User: The target is a hemerythrin-like domain-containing protein, and the binder is a nanobody.

Target sequence: MAEVIWDNSLLIGVGLIDDQHKIWIDKFNKLASAVECRQGPYQISQTLSFLIDYTDLHFSTEEKHMAASSYHGLAAHKKKHDDLKDTLNELVRDYNEEGAYNALADHINNFLAKWLIDHIKQTDQKFGAFLREKKIEIKE

Starting design: QLQLVESGGGLVQAGGSMRLSCAASGSISKYIMGWHRQAPGKQRELVAAILGAVTLYDDSVKGRFTISRDNTKNTVYLQMNSLKVEDTAVYYCAREVEGKGGGFYWGQGTQVTVSS

Folding the sequences together gives this model.
């Protein structure tokens, strides 16, 4: 079973965002589990929808705070967010139209889990470092 | 049977650039596509992968290499900039095999040699 396990190497040092990353990982693991266990089409579609909705919320939160803090990397970071959202929407469409369990499992296990970890560690942590350098606190 | 044909390899000076192409005989749009490389005496390793618009890179090539795809031409590219002698390898295009096992279809490979 492909499972992303939280550990403190994933912290970016911003409480709101770190909490959202934990929830985001939970949503991802629930989808991975539903697919691995071959739960029915309704359950898989539901967990995929929960992941997509939370991804939108999380990305919007980050982008809002990047804009509010005048983070110079907002445009490049937002492009990575938009690319993932577009790809997730394509995966949903392909799953709903073709019922491709094995393709979804392969994409989760062989690509998306690694992307999620890399995004947190390499992209989101840059925003955290920026906030620390500028002594900006994000509260809510 | 899916066929993948790489092109664009050759000899280049360190610091130079090179673009590899991989033409597929079938659709690539819904699949993980990737570039792997194998240096003499080493195992084949992932260089870059793409799914939809989302990309992944090995740490050793981040910021220097860019993977891209053109679904209408069933072609995947690897733009390699700031090449180092350590990038010398045979570069293989790969497409995921859908289904259990998680294997890849492989191209024949194209040699990239970076001279100092």
């Amino acid at each position: 079973m492909a499972e992303v396990i939280w550990d403190n190497s994933l912290l970016i040092g911003v409480g709101l965002i770190d909490d959202q990353h934990k929830i985001w990982i939970d949503k991802f693991n629930k989808l991975a589990s539903a697919v691995e266990c071959r739960q029915g089409p309704y359950q898989i579609s539901q967990t995929l929808s929960f992941l997509i909705d939370y991804t939108d919320l999380h990305f919007s939160t980050e982008e809002k705070h990047m804009a509010a803090s005048s983070y110079h990397g907002l445009a490049a970071h937002k492009k990575k967010h938009d690319d993932l959202k577009d790809t997730l929407n394509e995966l949903v469409r392909d799953y709903n139209e073709e019922g491709a369990y094995n393709a979804l499992a392969d994409h989760i296990n062989n690509f998306l889990a690694k992307w999620l970890i890399d995004h947190i560690k390499q992209t989101d942590q840059k925003f955290g470092a920026f906030l620390r350098e500028k002594k900006i606190e994000i509260k809510e | 049977q899916l066929q993948l044909v790489e092109s664009g390899g050759g000899l280049v000076q360190a610091g130079g650039s090179m673009r590899l192409s991989c033409a597929a005989s079938g659709s690539i749009s819904k699949y993980i596509m990737g570039w792997h490389r194998q240096a003499p005496g080493k195992q084949r390793e992932l260089v870059a992968a793409i799914l939809g618009a989302v990309t992944l890179y090995d740490d050793s090539v981040k910021g220097r290499f860019t993977i891209s795809r053109d679904n209408t031409k069933n072609t995947v590219y690897l733009q390699m900039n700031s090449l180092k002698v350590e990038d010398t390898a045979v570069y293989y295009c790969a497409r995921e095999v859908e289904g259990k096992g998680g294997g890849f279809y492989w191209g024949q490979g194209t040699q990239v040699t970076v001279s100092s």

How does this design sit on the target?

Expert: It lies against a mostly helical surface. All structures and binding outcomes here are computational estimates, not measurements. Numbering runs sequentially along each chain, without an antibody scheme.

Binder I32 in CDR1 and A49, L51, V54 and L56 in CDR2 gather around target F111, with some also reaching target T87, H107 or W115. Polar contacts surround this patch: binder K30 forms salt bridges with target D94 and E98, CDR3 hydrogen-bonds to target D106 and H107, and framework K62 meets target Q122.

User: What does V54A do in the first trial?

Expert: It is predicted to bind far better and becomes the baseline, the design that subsequent mutations build on. Valine rests against target D83, L84, T87, F111 and W115. Alanine keeps L84, T87 and F111, and backbone hydrogen bonds appear from binder A54 to target T87 and from binder T55 to target W115. The smaller side chain probably lets CDR2 settle closer.

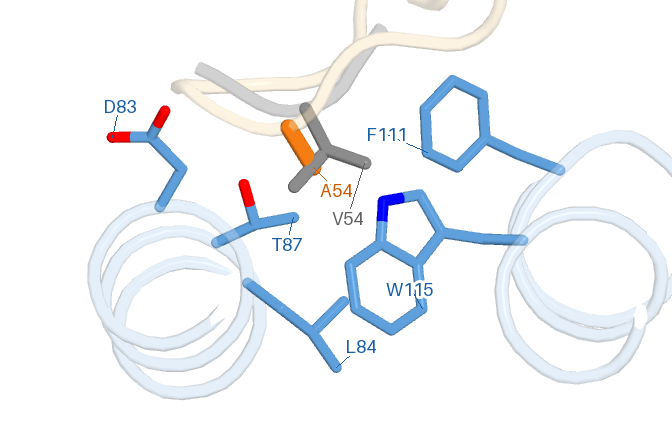
V54A is shown with the old side chain gray, the new one orange, and target D83, L84, T87, F111 and W115 blue. Only one of the repeated predictions is pictured each time, with dashes for its possible hydrogen bonds; the text goes by what most predictions agree on, which may be fewer bonds.

User: What about G102L, in CDR3?

Expert: Predicted binding is far worse, so glycine stays. Neither residue makes a lasting target contact, but the nanobody shifts, losing its K30 salt bridge to target D94 and its T55 hydrogen bond to target W115. The loop may need glycine's flexibility.

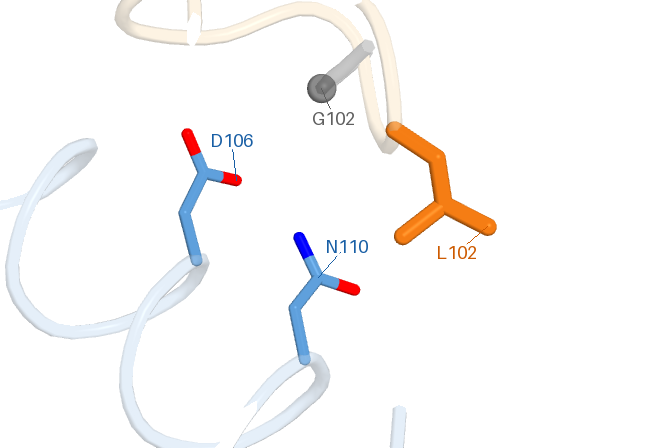
G102L is shown with target D106 and N110.

User: How does L51R fare in CDR2?

Expert: This variant is expected to bind far worse and is dropped. Leucine nestles against target T87, H107 and F111, with a backbone hydrogen bond to T87. With arginine, the nanobody has no reliable placement, perhaps because a long, charged side chain is costly to bury there.

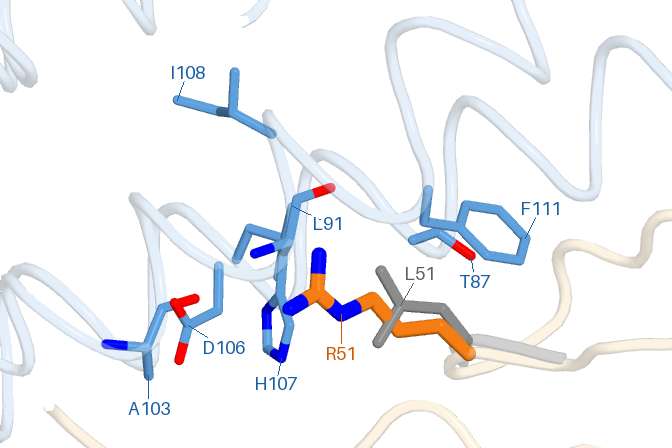
L51R is overlaid on the earlier pose, near target T87, L91, H107 and F111.

User: And L51Y at the same position?

Expert: The prediction is worse binding, so leucine remains. Tyrosine keeps the same contacts and even adds a hydrogen bond to target H107. The contacts therefore don't explain the decline, though a rigid ring may fit less comfortably than leucine.

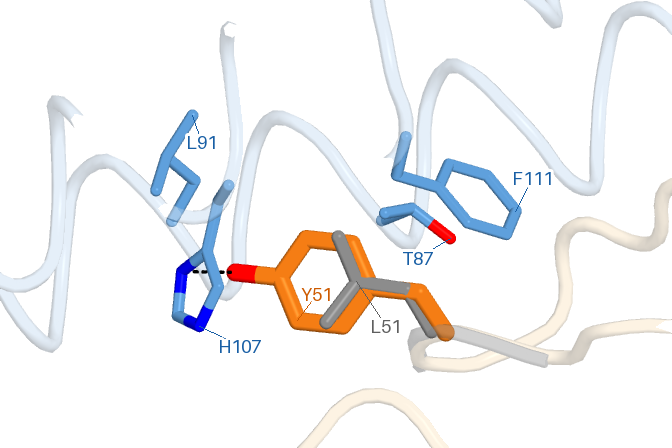
L51Y appears beside target T87, L91, H107 and F111.

User: What happens with A49I, also in CDR2?

Expert: It is predicted to bind far worse, and the baseline stands. Alanine lies directly against target F111, whereas the isoleucine variant yields no dependable arrangement of the complex. There may be room for little more than a methyl group.

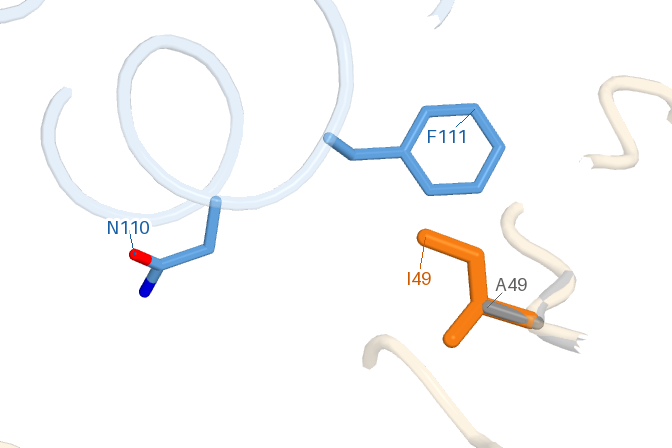
A49I is placed on the earlier pose, with target N110 and F111.

User: What does Y31N do in CDR1?

Expert: Modelled binding gets worse, so tyrosine is kept. It only grazes target H107, and asparagine makes no persistent contact. So small a contact explains little, but the ring might help shape CDR1.

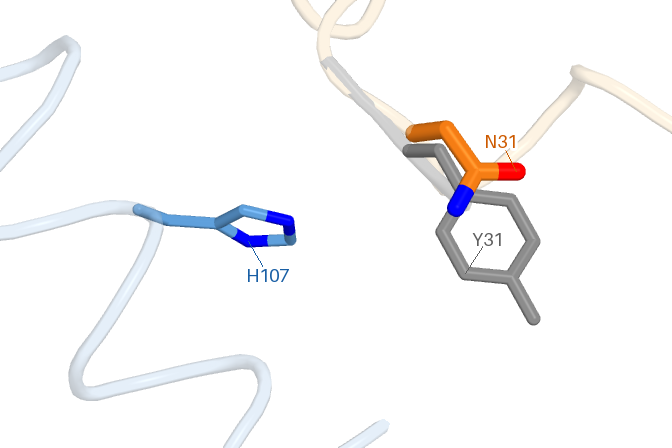
Y31N is shown with target H107.

User: And next door, I32Y?

Expert: Far worse binding is predicted, and the mutation is set aside. Isoleucine fits against target H107, N110 and F111, but the tyrosine variant cannot be placed with confidence. Its ring plausibly crowds this part of the interface.

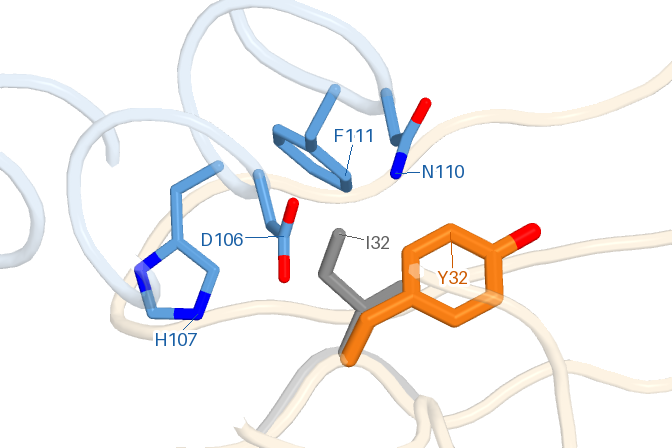
I32Y is overlaid on the earlier pose, beside target D106, H107, N110 and F111.

User: How does G52Y+K100G fare, changing CDR2 and CDR3 together?

Expert: The pair is predicted to bind better and joins V54A in the baseline. Binder G52 only brushes target T87 and E90, while tyrosine lies against both, reaches target L91 and hydrogen-bonds to target D94. Binder position 100 goes from no stable contact to a light touch on target D106, and binder K30 loses its salt bridge to target D94. The ring's broader coverage is a plausible benefit, but neither mutation is tested alone, so the credit belongs to the pair.

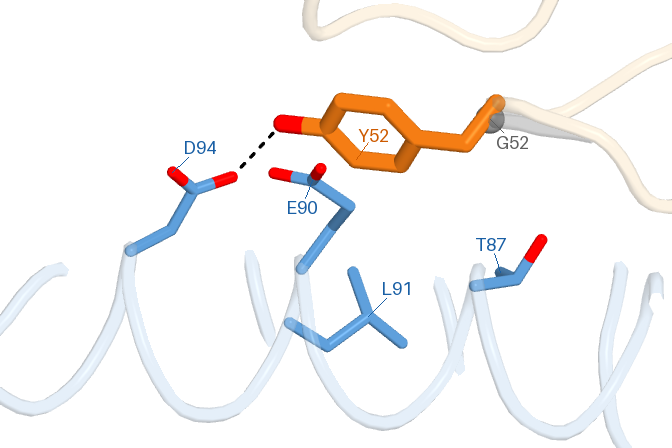
G52Y is shown with target T87, E90, L91 and D94.

User: What about K30H in CDR1?

Expert: Predicted binding is about the same, and lysine stays. Histidine gives up the salt bridge to target E98 but preserves the backbone hydrogen bond to target H107. That suggests this charge pair contributes little.

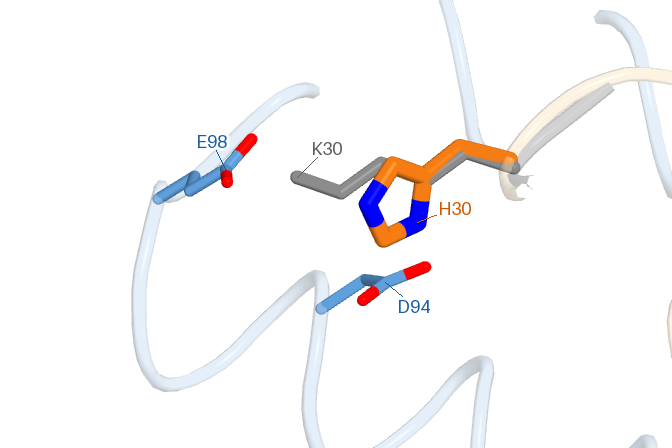
K30H appears with target D94 and E98.

User: What does I32V do?

Expert: This variant is expected to bind better and becomes the baseline. Valine, one carbon smaller, keeps target F111 while letting go of target H107 and N110. Elsewhere, binder K30 regains its salt bridge to target D94, framework L46 meets target K114, and binder L51 reaches target L91. Less bulk here may let the surrounding surface seat better, which also fits the I32Y result.

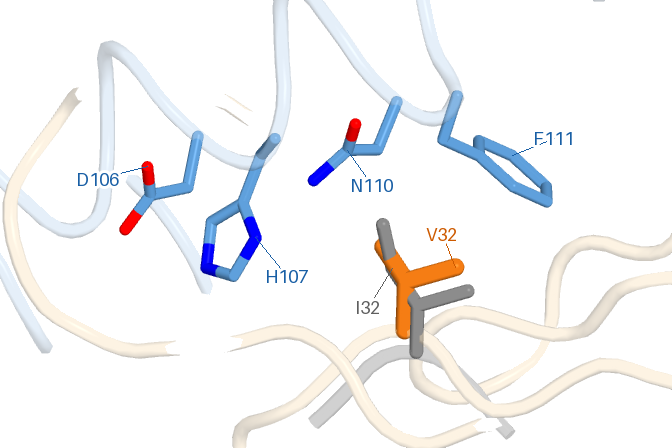
I32V is shown among target D106, H107, N110 and F111.

User: And I50L+L51I in CDR2?

Expert: Together they are predicted to bind far worse, so neither is kept. In the baseline, binder I50 hardly reaches target F111, while binder L51 contacts target T87, L91, H107 and F111. The variant has no trustworthy pose. Both swaps preserve size and hydrophobicity, so branching may matter, although either mutation could be responsible.

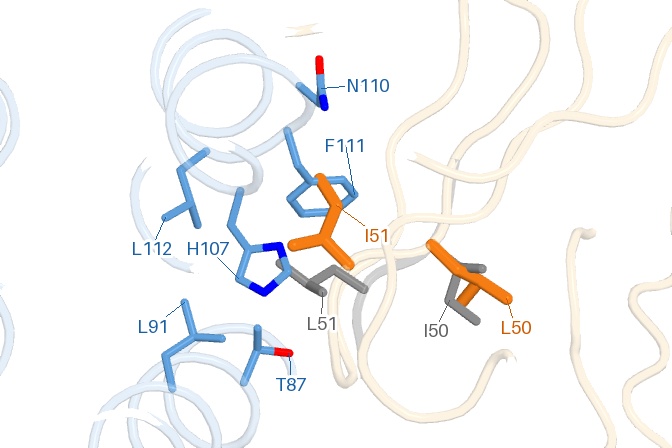
I50L+L51I is laid onto the earlier pose, near target T87, L91, H107 and F111.

User: How does E96P turn out in CDR3?

Expert: Computed binding is worse, so glutamate remains. It rests against target D106 and hydrogen-bonds to target H107 and N110, including the H107 backbone. Proline retains only packing against N110. Binder G100 and G102 also lose backbone hydrogen bonds to target D106, and binder F104 leaves target N110. Glutamate seems to organize a polar network that proline cannot support.

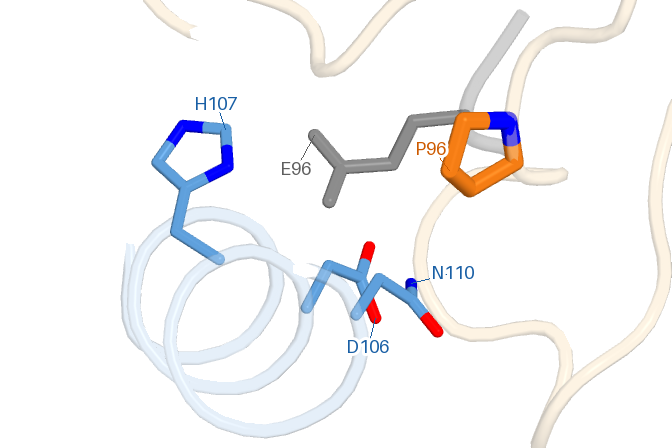
E96P is shown with target D106, H107 and N110.

User: What about Y31T+L51W?

Expert: The prediction is far worse binding, leaving the baseline unchanged. Threonine skims target H107 as tyrosine does, and tryptophan keeps leucine's contacts while adding target L112. Binder L56 gains contact with target D118, and binder G101 a backbone hydrogen bond to target N109. However, binder K30 loses its salt bridge to target D94 and its backbone hydrogen bond to target H107. Tryptophan's bulk or the missing ring at position 31 could be disturbing CDR1; this trial cannot separate them.

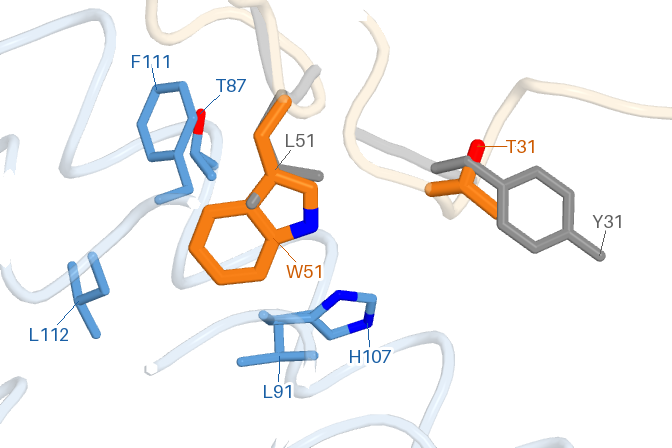
Y31T+L51W appears with target T87, L91, H107, F111 and L112.

User: What does Y52P do?

Expert: It is expected to bind far worse and is not kept. The mutation removes the ring lying on target T87, E90 and L91, along with the hydrogen bond to target D94, and no reliable pose emerges. Since glycine is tolerated here in earlier designs, proline's backbone constraint may be part of the problem.

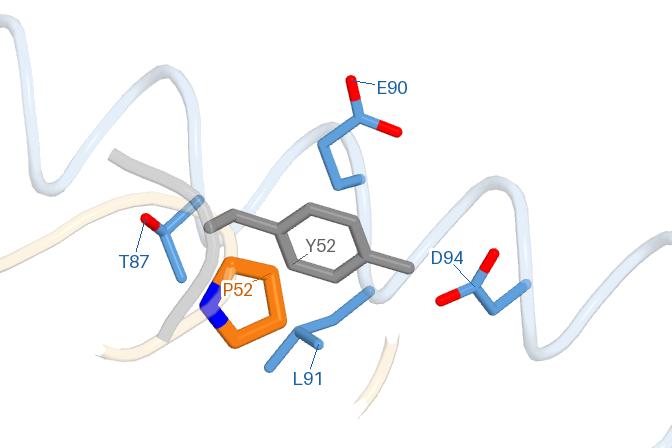
Y52P is overlaid on the earlier pose, with target T87, E90, L91 and D94.

User: And Y31F?

Expert: Predicted binding is essentially unchanged, so tyrosine stays. Both rings just graze target H107, and binder K62 loses its hydrogen bond to target Q122 without evident cost. Alongside Y31N, this suggests the ring matters more than its hydroxyl.

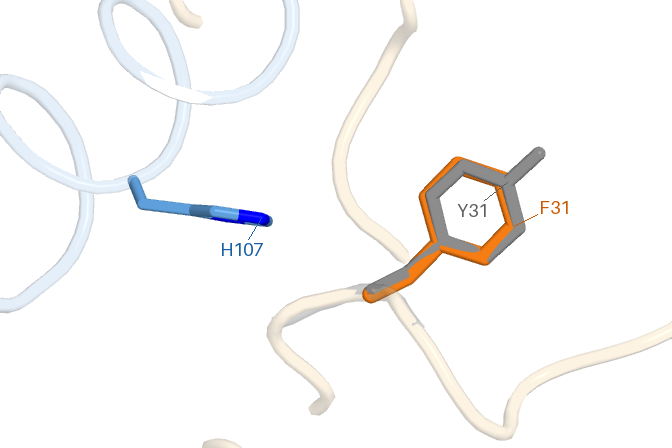
Y31F is shown beside target H107.

User: How about G101A in CDR3?

Expert: The variant is predicted to bind about as well as the baseline, which keeps glycine. Either residue makes a backbone hydrogen bond to target D106, so a methyl group appears to fit. The bond between binder K62 and target Q122 again disappears.

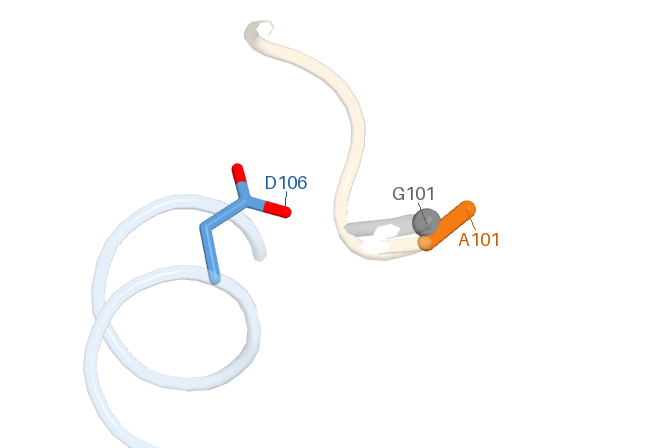
G101A appears with target D106.

User: What happens with Y52N?

Expert: Modelled binding is far worse, and tyrosine is retained. The variant cannot be positioned reliably. Asparagine probably cannot replace the ring's coverage of target T87, E90 and L91 or its reach to target D94. Unlike glycine, it may also bring a polar group into the interface without a suitable partner.

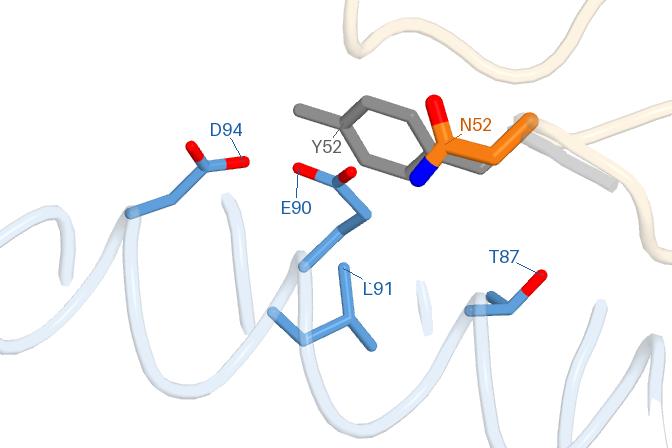
Y52N is placed on the earlier pose, beside target T87, E90, L91 and D94.

User: Which design ranks best overall?

Expert: The one carrying I32V+G52Y+V54A+K100G. It is predicted to bind far better than the start, with a confidently modelled interface.

Final design: QLQLVESGGGLVQAGGSMRLSCAASGSISKYVMGWHRQAPGKQRELVAAILYAATLYDDSVKGRFTISRDNTKNTVYLQMNSLKVEDTAVYYCAREVEGGGGGFYWGQGTQVTVSS

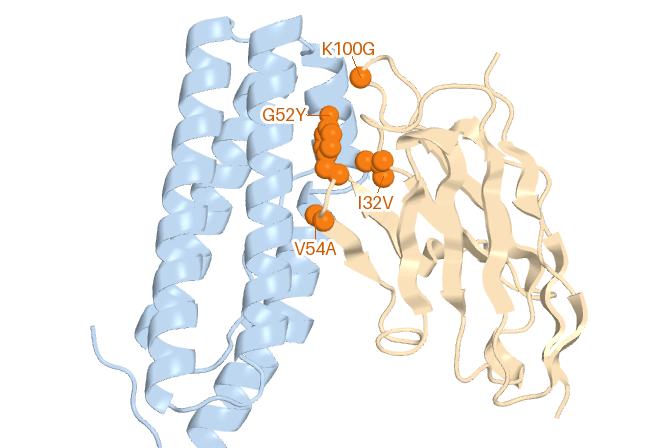
The whole final complex shows the target in pale blue and the binder in pale orange, with side chains that differ from the start as orange spheres.

User: What does this target want from a binder?

Expert: The predictions favor a closely fitted hydrophobic patch around target F111, formed by binder V32, A49, L51, A54 and L56. Small side chains suit positions 32, 49 and 54, and leucine fares best among those tried at 51. Beside that patch, they favor tyrosine at binder position 52, spanning target T87, E90 and L91 and bonding to target D94.

On the polar side, they favor binder E96 bonding to target H107 and N110, with a glycine-rich CDR3 offering its backbone to target D106. An aromatic ring seems useful at binder position 31, while the links from binder K30 to target E98 and binder K62 to target Q122 look dispensable.

The changes to avoid in the binder are added bulk at 32, 49 or 102, arginine or large rings at 51, asparagine at 31 or 52, and proline at 52 or 96. Extra contacts alone do not ensure better predicted binding; fit around target F111 appears to matter more.